An arginine on a loop of the target stood out at this site, a positive charge among prolines, leucines and polar side chains. The target was an IclR-family transcriptional regulator from Gammaproteobacteria, possibly a single domain of it, and the binder was a nanobody. Every structure and outcome here came from a prediction model's judgment of the interface, with nothing measured at the bench.

The target sequence: MIDTTITIPKDQKQGISSLELGLKILEHIAEYGKPITLKALAELSEMSPSRLHKYLVSLVKLGYISQQSDSKYTLATSSLKIGISALRLIDPIQSAFLCAEKLHREYDRTITVAIWNGNYPLVIKWLDSSRSLNVNIRLGSQLSPFTSASGRIFLAFLPDQRRQEIVDEFFANPPALPRHMGQPLNKSEFMKLLEEIREEKVCRFMQDYLPDINVVSAPIFDVDNNISSIINLLGQTSDTPVEKGSIYEQAVLHACQTATQQLRGYS

The starting nanobody: QVQLQESGGGLVQAGGSLRLSCVASGRIDSEVEMVWFRQAPGKERKFVAAILNGRIDYAESVKGRFTISRDNAKNTVHLQMNSLKPEDTAVYYCHSARAGLVEGYWGKGTQVTVSS

The two are predicted to dock like this:
Amino acid sequence: MIDTTITIPKDQKQGISSLELGLKILEHIAEYGKPITLKALAELSEMSPSRLHKYLVSLVKLGYISQQSDSKYTLATSSLKIGISALRLIDPIQSAFLCAEKLHREYDRTITVAIWNGNYPLVIKWLDSSRSLNVNIRLGSQLSPFTSASGRIFLAFLPDQRRQEIVDEFFANPPALPRHMGQPLNKSEFMKLLEEIREEKVCRFMQDYLPDINVVSAPIFDVDNNISSIINLLGQTSDTPVEKGSIYEQAVLHACQTATQQLRGYS
Amino acid sequence: QVQLQESGGGLVQAGGSLRLSCVASGRIDSEVEMVWFRQAPGKERKFVAAILNGRIDYAESVKGRFTISRDNAKNTVHLQMNSLKPEDTAVYYCHSARAGLVEGYWGKGTQVTVSS
């Protein structure tokens, strides 16, 4: 049995080591995602079971965890109260804006943030690049759910019945011509594309918006796994590759993952 | 806000030609997609041809027979229909939308009838 100790840097701003360890133990329980045994938790925490047990006694006493009839530990009421209070203070849109601003500074491409207004994506942030694009999308634009990357992501993550209603209504009298890789889509092909977007959590437009503009978009999720917002990156096809594995695809995915982690309480 | 007016429909014999026009009351530029649709009696409205900033697409059933073009100075899109067949009989509708945006407009349609 290896008894490992968490090492805390020694500096002039010392905290309380037992508090830091107790909170890290609580974080391990939260991240495990299901009830956890003392043994498994001791391994994650790199400490002896007897030392760990003393922390668990305090966490149970204060209601942050509970021990089930099978002796496993799980989060309890005090953790819920703290999490709900923190959630009420988090501004999901501000998190998206900060990540979009960082993305814009690092890559100098046009960056937008969109939310779902109930029927359409709504552009709520517009960060133009030094290489201004000649496009009609602006702050306040309502985007098509079918011919915009933001729209397809929102459709992919809507509840099944709502998605089906919107798609059926559109293809009954299509007011636009949705495309993939420049080719028009029928309803069946469009639904298949939404499944791929749901799996990959990214939408890539190459010749699907304007012929000379590439778009890559990804969702930001809240703590309940609901889509909160979307970050879009736009650029000319000549200098903005967005295919799978490209630098711009990876940049947008990372920005959205960071924003999602912030909403879910991870740093 | 944008009104579209189709014209040029009519009765024609199989193998004949017609030229449809759609005039828009608003500006047509490189970000406006203009689309022709058609609807036969009792059938769904179907895509015929589209034009956006030089990109042109045709439904397979009309490829090689129909030609879409536009005159941005006159805010007009045309559909030249050659080698017409009875199955081309339909009301032809013009549609206008800015790429990526939700806002779009329909014309009132023009009847094309192709007799055997």
């Amino acid at each position: 049995m290896i008894d490992t100790t968490i090492t805390i840097p020694k500096d002039q701003k010392q905290g309380i080591s037992s508090l830091e360890l107790g909170l890290k133990i609580l974080e391990h329980i939260a991240e495990y995602g299901k009830p956890i045994t003392l043994k498994a938790l001791a391994e994650l925490s790199e400490m002896s079971p007897s030392r760990l047990h003393k922390y668990l006694v305090s966490l149970v006493k204060l209601g942050y965890i509970s021990q089930q009839s099978d002796s496993k530990y799980t989060l309890a009421t005090s953790s819920l109260k703290i999490g709900i209070s923190a959630l009420r203070l988090i501004d999901p849109i501000q998190s998206a804006f900060l990540c979009a601003e960082k993305l814009h500074r690092e890559y100098d491409r046009t960056i937008t943030v969109a939310i779902w207004n109930g029927n359409y994506p709504l552009v709520i942030k517009w960060l133009d690049s030094s290489r201004s694009l000649n496009v009609n999308i602006r702050l306040g634009s309502q985007l098509s759910p079918f011919t915009s990357a933001s729209g397809r992501i929102f459709l992919a993550f809507l509840p099944d019945q709502r998605r089906q209603e919107i798609v059926d209504e559109f293809f009954a009298n299509p007011p636009a011509l949705p495309r993939h890789m420049g080719q028009p889509l029928n309803k069946s092909e469009f639904m298949k594309l939404l499944e791929e977007i749901r799996e990959e959590k990214v939408c890539r437009f190459m010749q699907d918006y304007l012929p000379d503009i590439n778009v890559v978009s990804a969702p930001i999720f809240d703590v309940d796994n609901n889509i909160s917002s979307i970050i879009n990156l736009l650029g000319q096809t000549s200098d903005t590759p967005v295919e799978k594995g490209s630098i711009y695809e990876q940049a947008v995915l990372h920005a959205c993952q960071t924003a999602t982690q912030q909403l879910r309480g991870y740093s | 806000q944008v009104q579209l007016q189709e014209s040029g429909g009519g009765l024609v014999q199989a193998g004949g030609s017609l030229r449809l026009s759609c005039v828009a009351s608003g500006r047509i530029d490189s970000e406006v997609e203009m689309v022709w649709f058609r609807q036969a009696p009792g059938k769904e409205r179907k895509f015929v041809a589209a034009i956006l900033n030089g990109r042109i697409d045709y439904a397979e059933s009309v490829k090689g027979r129909f030609t879409i073009s536009r005159d941005n100075a006159k805010n007009t899109v045309h559909l030249q229909m050659n080698s017409l067949k009875p199955e081309d009989t339909a009301v032809y509708y013009c549609h206008s939308a800015r790429a990526g945006l939700v806002e779009g407009y329909w014309g009132k349609g023009t009847q094309v009838t192709v007799s055997s």

Numbering ran sequentially along each chain, without an antibody scheme. That arginine, target R179, formed salt bridges with binder E33 and D57. The binder's CDR3 lay against target Q142, S144, Y209 and L210, while aromatic framework residues covered target P174, P175 and L177.

The first design, V102P in CDR3, was predicted to impair binding severely. Binder V102 had rested against target Y120 and Q142, with a hydrogen bond from its backbone to that of Q142. With proline, the model found no reliable way to dock the nanobody. Proline lacks an amide hydrogen and restricts the backbone, so it probably could not sustain that pairing.

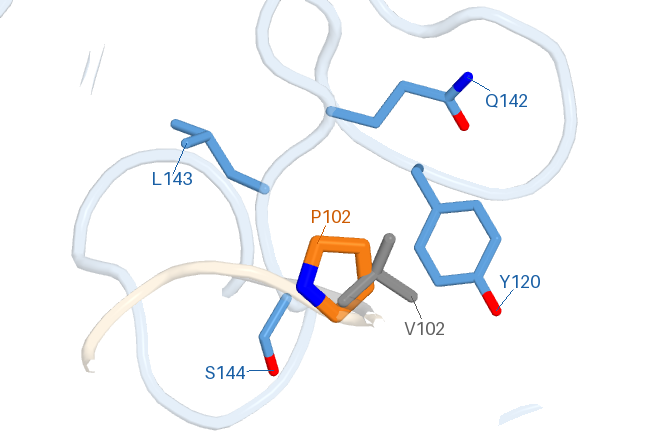
V102P beside target Y120, Q142, L143 and S144, with the old side chain gray, the new one orange and target residues blue. Throughout, dashed lines are the polar contacts of just the one model drawn; a bond that most other predictions lack is treated as absent in the text.

Next came R55K with V102L, and the calculation disfavored the pair. Binder R55, in CDR2, had lain against target R179 and P211 and donated a hydrogen bond to the backbone of Q207. The new complex was too uncertain to interpret. Lysine keeps the charge but loses arginine's flat, branched tip, and leucine reshapes the contact at 102, so either could have been responsible.

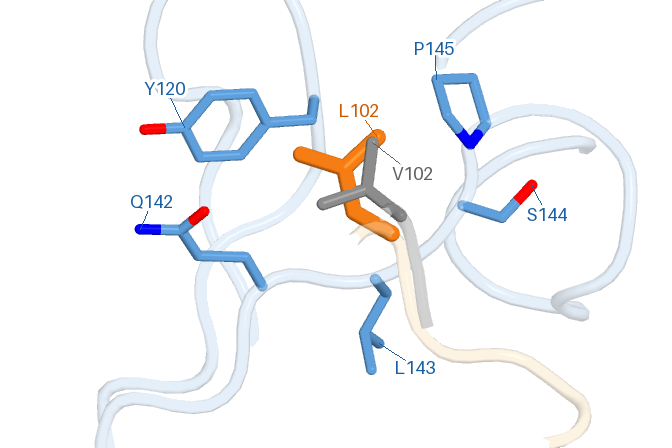
V102L with target Y120, Q142, L143, S144 and P145.

R55Y, on its own, was strongly disfavored. Tyrosine removed a positive charge from beside target R179, which might have seemed helpful, yet no dependable pose emerged. Arginine's reach to the target backbone apparently outweighed any repulsion, and a rigid ring may have been unable to reproduce it.

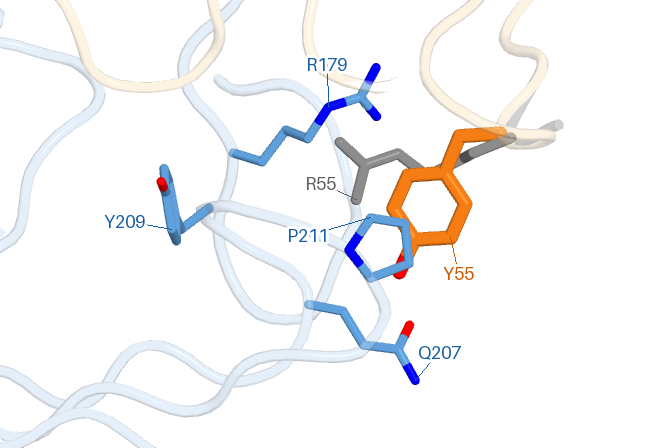
R55Y laid onto the earlier design's pose, near target R179, Q207, Y209 and P211.

The following design combined D57A with R98Y, and predicted binding fell sharply. Binder D57, in CDR2, had paired with target R179 and touched P184, while R98, in CDR3, had leaned on target N136. Alanine offers an arginine no polar partner, but with both residues changed and the docking unresolved, this design alone could not assign the cause.

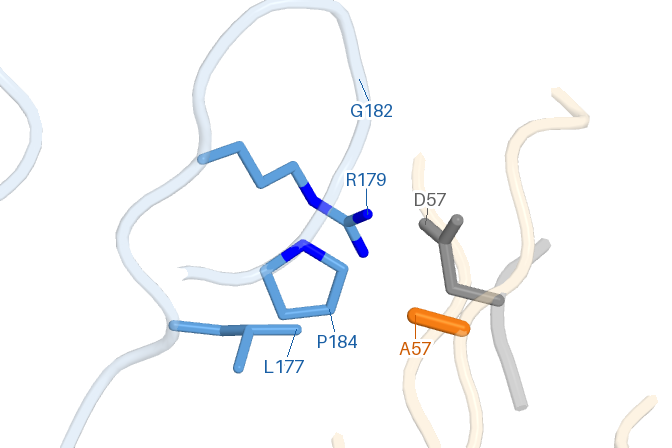
D57A with target L177, R179, G182 and P184.

R98Y by itself left predicted binding essentially unchanged. The tyrosine lay against target N136 much as the arginine had, so this contact seemed to need no positive charge. That pointed to D57A as the likelier source of the preceding loss. The starting nanobody remained the running best.

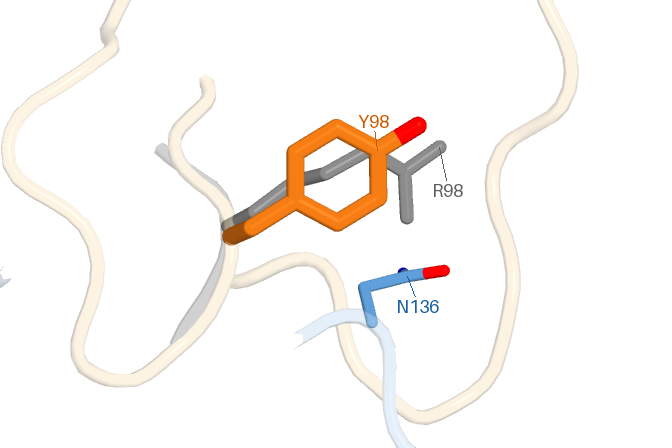
R98Y next to target N136.

L52Y and V102Y together were predicted to weaken binding greatly. Binder L52, in CDR2, had made a hydrophobic contact with target L210, and V102 had sat by Y120 and Q142. With both enlarged to tyrosine, the model could not settle on a placement. Crowding was plausible, though it could not be traced to either ring.

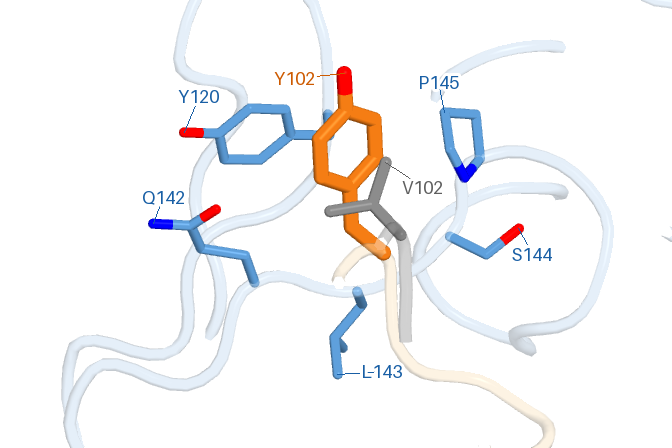
V102Y with target Y120, Q142, L143, S144 and P145.

The calculation also came down heavily against G100Q. Binder G100, in CDR3, had formed a main-chain hydrogen bond with target S144, and the mutant gave no trustworthy complex. Glycine allows a close approach and unusual backbone angles, and glutamine probably denied the loop one or both.

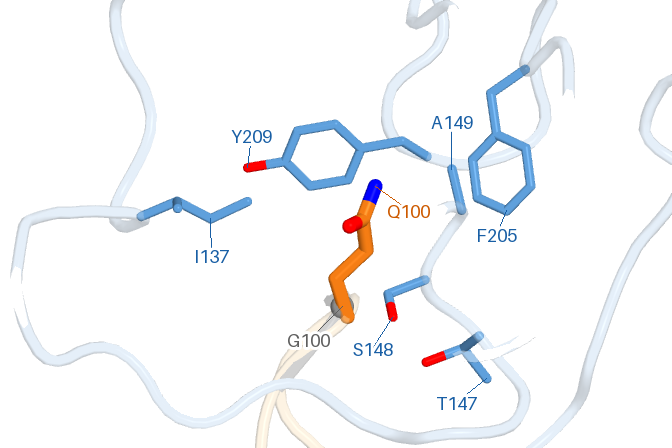
G100Q among target I137, T147, S148, A149, F205 and Y209.

D57S was predicted to improve binding. The salt bridge to target R179 became a hydrogen bond from serine, and the contact with P184 stayed. Elsewhere, binder F47 reached target P184, while V102 lost its contact with Y120. Binder E33 still supplied a negative charge for R179, so a small neutral partner may have sufficed at 57. Alanine's missing hydroxyl would fit its poorer showing in the earlier pair. This design became the running best, and S57 was carried forward.

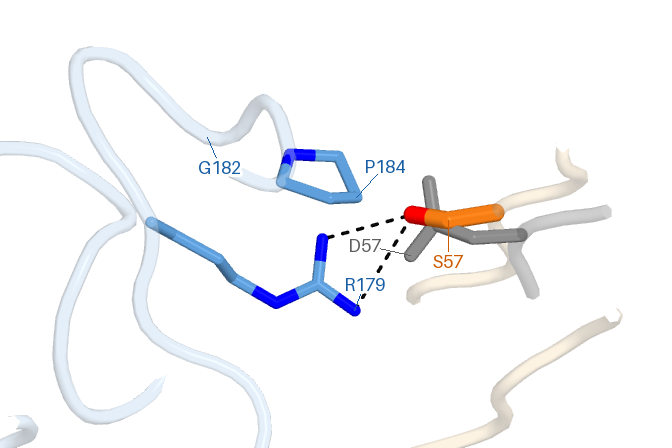
D57S with target R179, G182 and P184.

On that background, L101I was predicted to impair binding badly. Binder L101, in CDR3, had only grazed target N136, I137, S141 through S144, and T147, yet its isomer left the docking in doubt. Such light contacts did not explain the result. Perhaps branching next to the backbone disturbed the loop between G100 and V102, both hydrogen-bonded to the target's main chain.

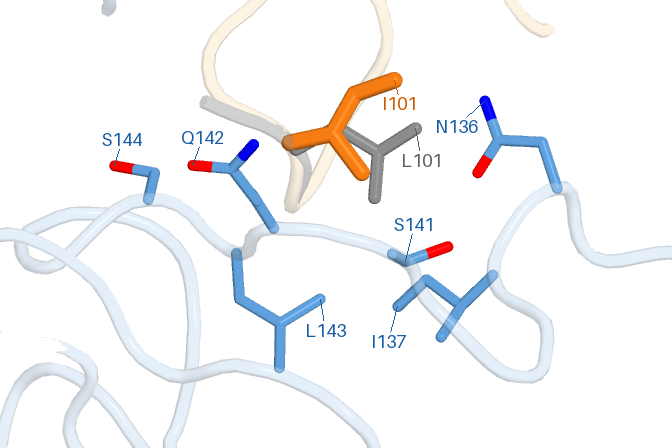
L101I with target N136, I137, S141, Q142, L143 and S144.

With A50W, in CDR2, the calculation gave a far poorer result than for the running best. The alanine had sat just within reach of target L177 and R179, and the tryptophan design had no convincing pose. The space was probably too small for an indole ring.

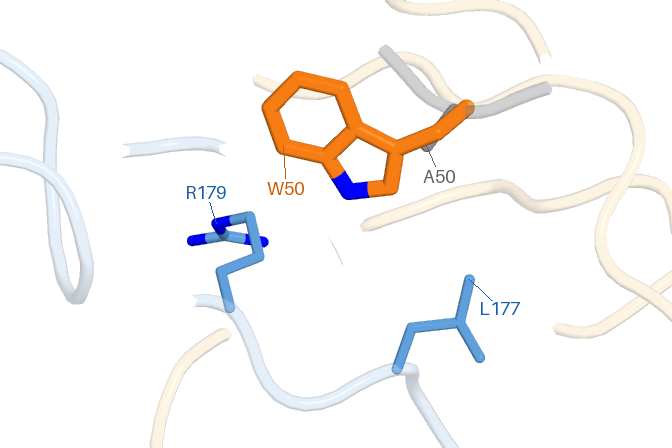
A50W facing target L177 and R179.

E31S, in CDR1, was favored by the calculation. The glutamate had hydrogen-bonded to target N136 and to the backbone of V135 and N136, and had also touched L210. Serine kept only a contact with N136, but the backbone of binder A99 gained a hydrogen bond to that asparagine. Removing a charge from this uncharged patch may have let CDR3 settle better, although the contacts alone hardly accounted for the gain. S31 joined S57 in the new running best.

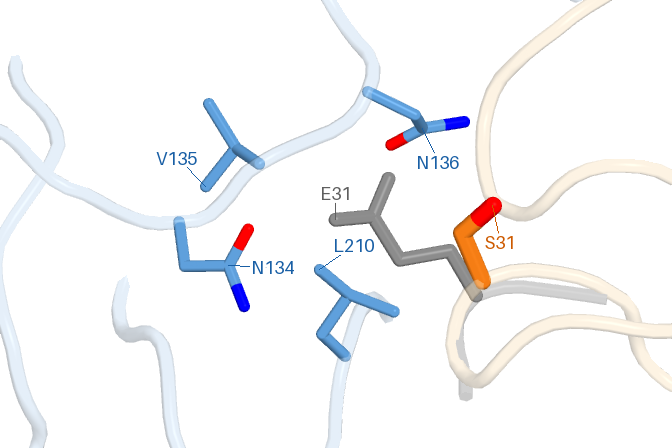
E31S with target N134, V135, N136 and L210.

Then S31H arrived with V35F, and predicted binding improved again. Histidine reached beyond serine's contact with target N136, hydrogen-bonding to N134 and its backbone and lying against V135 and L210. Binder V35 had made no lasting contact, whereas phenylalanine covered target A176 and L177. Binder L101 also gained contact with N136, while F47 lost P184 and W106 lost P174. A polar ring among asparagines and a nonpolar ring on a hydrophobic patch both made chemical sense, but their contributions were not separated. Both mutations entered the running best.

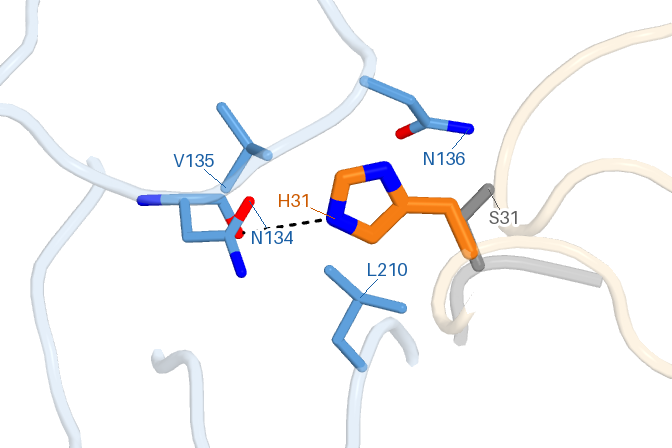
S31H with target N134, V135, N136 and L210.

R55S with V102Y was heavily disfavored. This time the contacts could be read. Serine made no persistent contact, giving up arginine's packing against target R179 and P211 and its hydrogen bonds to the backbone of Q207 and Y209. Tyrosine kept the main-chain bond to Q142 and extended its contacts to L143 and P145, though binder L101 lost hold of L143. The loss at 55 seemed the likelier cause, given R55Y, but V102Y was never tried alone.

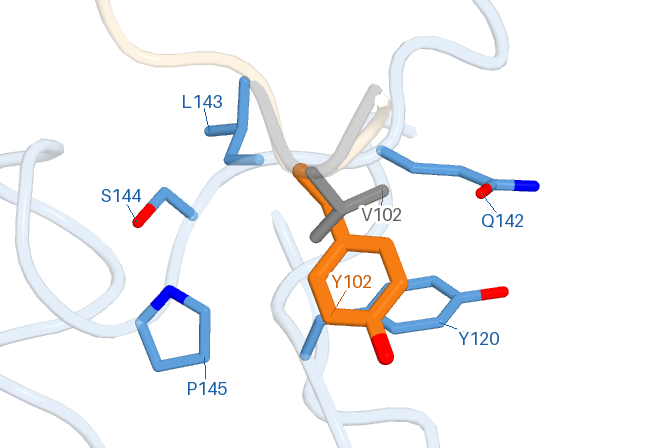
V102Y beside target Y120, Q142, L143, S144 and P145.

H31M brought a large drop in predicted binding. Histidine had hydrogen-bonded to target N134, and with methionine the model no longer placed the nanobody with confidence. Glutamate, serine and histidine had all been accommodated here, which suggested that this asparagine-rich edge preferred a polar neighbor to a flexible hydrophobic one.

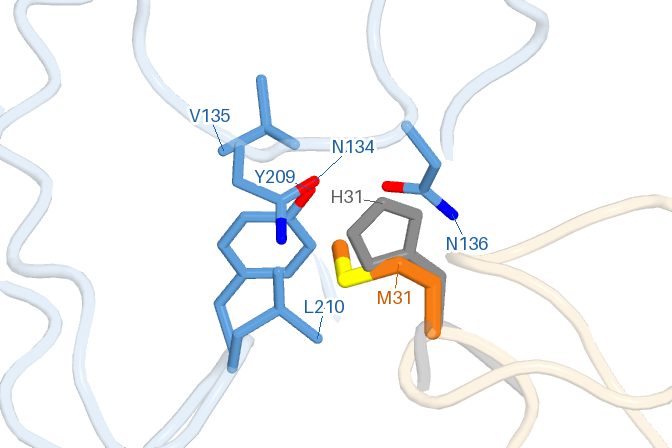
H31M laid onto the earlier design's pose, near target N134, V135, N136, Y209 and L210.

The best design overall therefore carried E31H, V35F and D57S. Its interface was modelled with confidence, and it was predicted to bind far better than the start.

Its sequence: QVQLQESGGGLVQAGGSLRLSCVASGRIDSHVEMFWFRQAPGKERKFVAAILNGRISYAESVKGRFTISRDNAKNTVHLQMNSLKPEDTAVYYCHSARAGLVEGYWGKGTQVTVSS

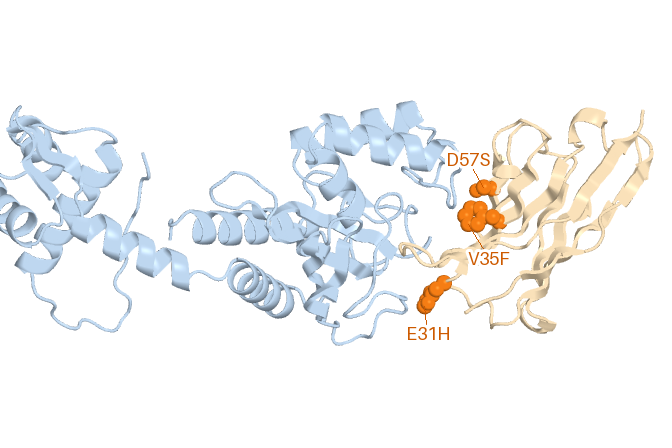
The whole final complex, with the target pale blue, the binder pale orange and side chains that differ from the start as orange spheres.

So what did this target want? Around target R179, the predictions favored a small hydroxyl at binder 57 and arginine at 55 to reach the backbone of Q207 and Y209, with the untested E33 supplying the salt bridge. They favored a polar residue at 31 facing target N134 to N136, with the best result from histidine accompanied by phenylalanine at 35 over A176 and L177. Binder L52 and A99 covered target L210, while F47, H95 and W106 lay along P175 and L177. In CDR3, the calculation preferred G100, L101 and V102 as they were, with the backbone paired to target S144 and Q142, while position 98 accepted either arginine or tyrosine. It argued against proline at 102, isoleucine at 101, added bulk at 50 or 100, methionine at 31, and giving up the arginine at 55.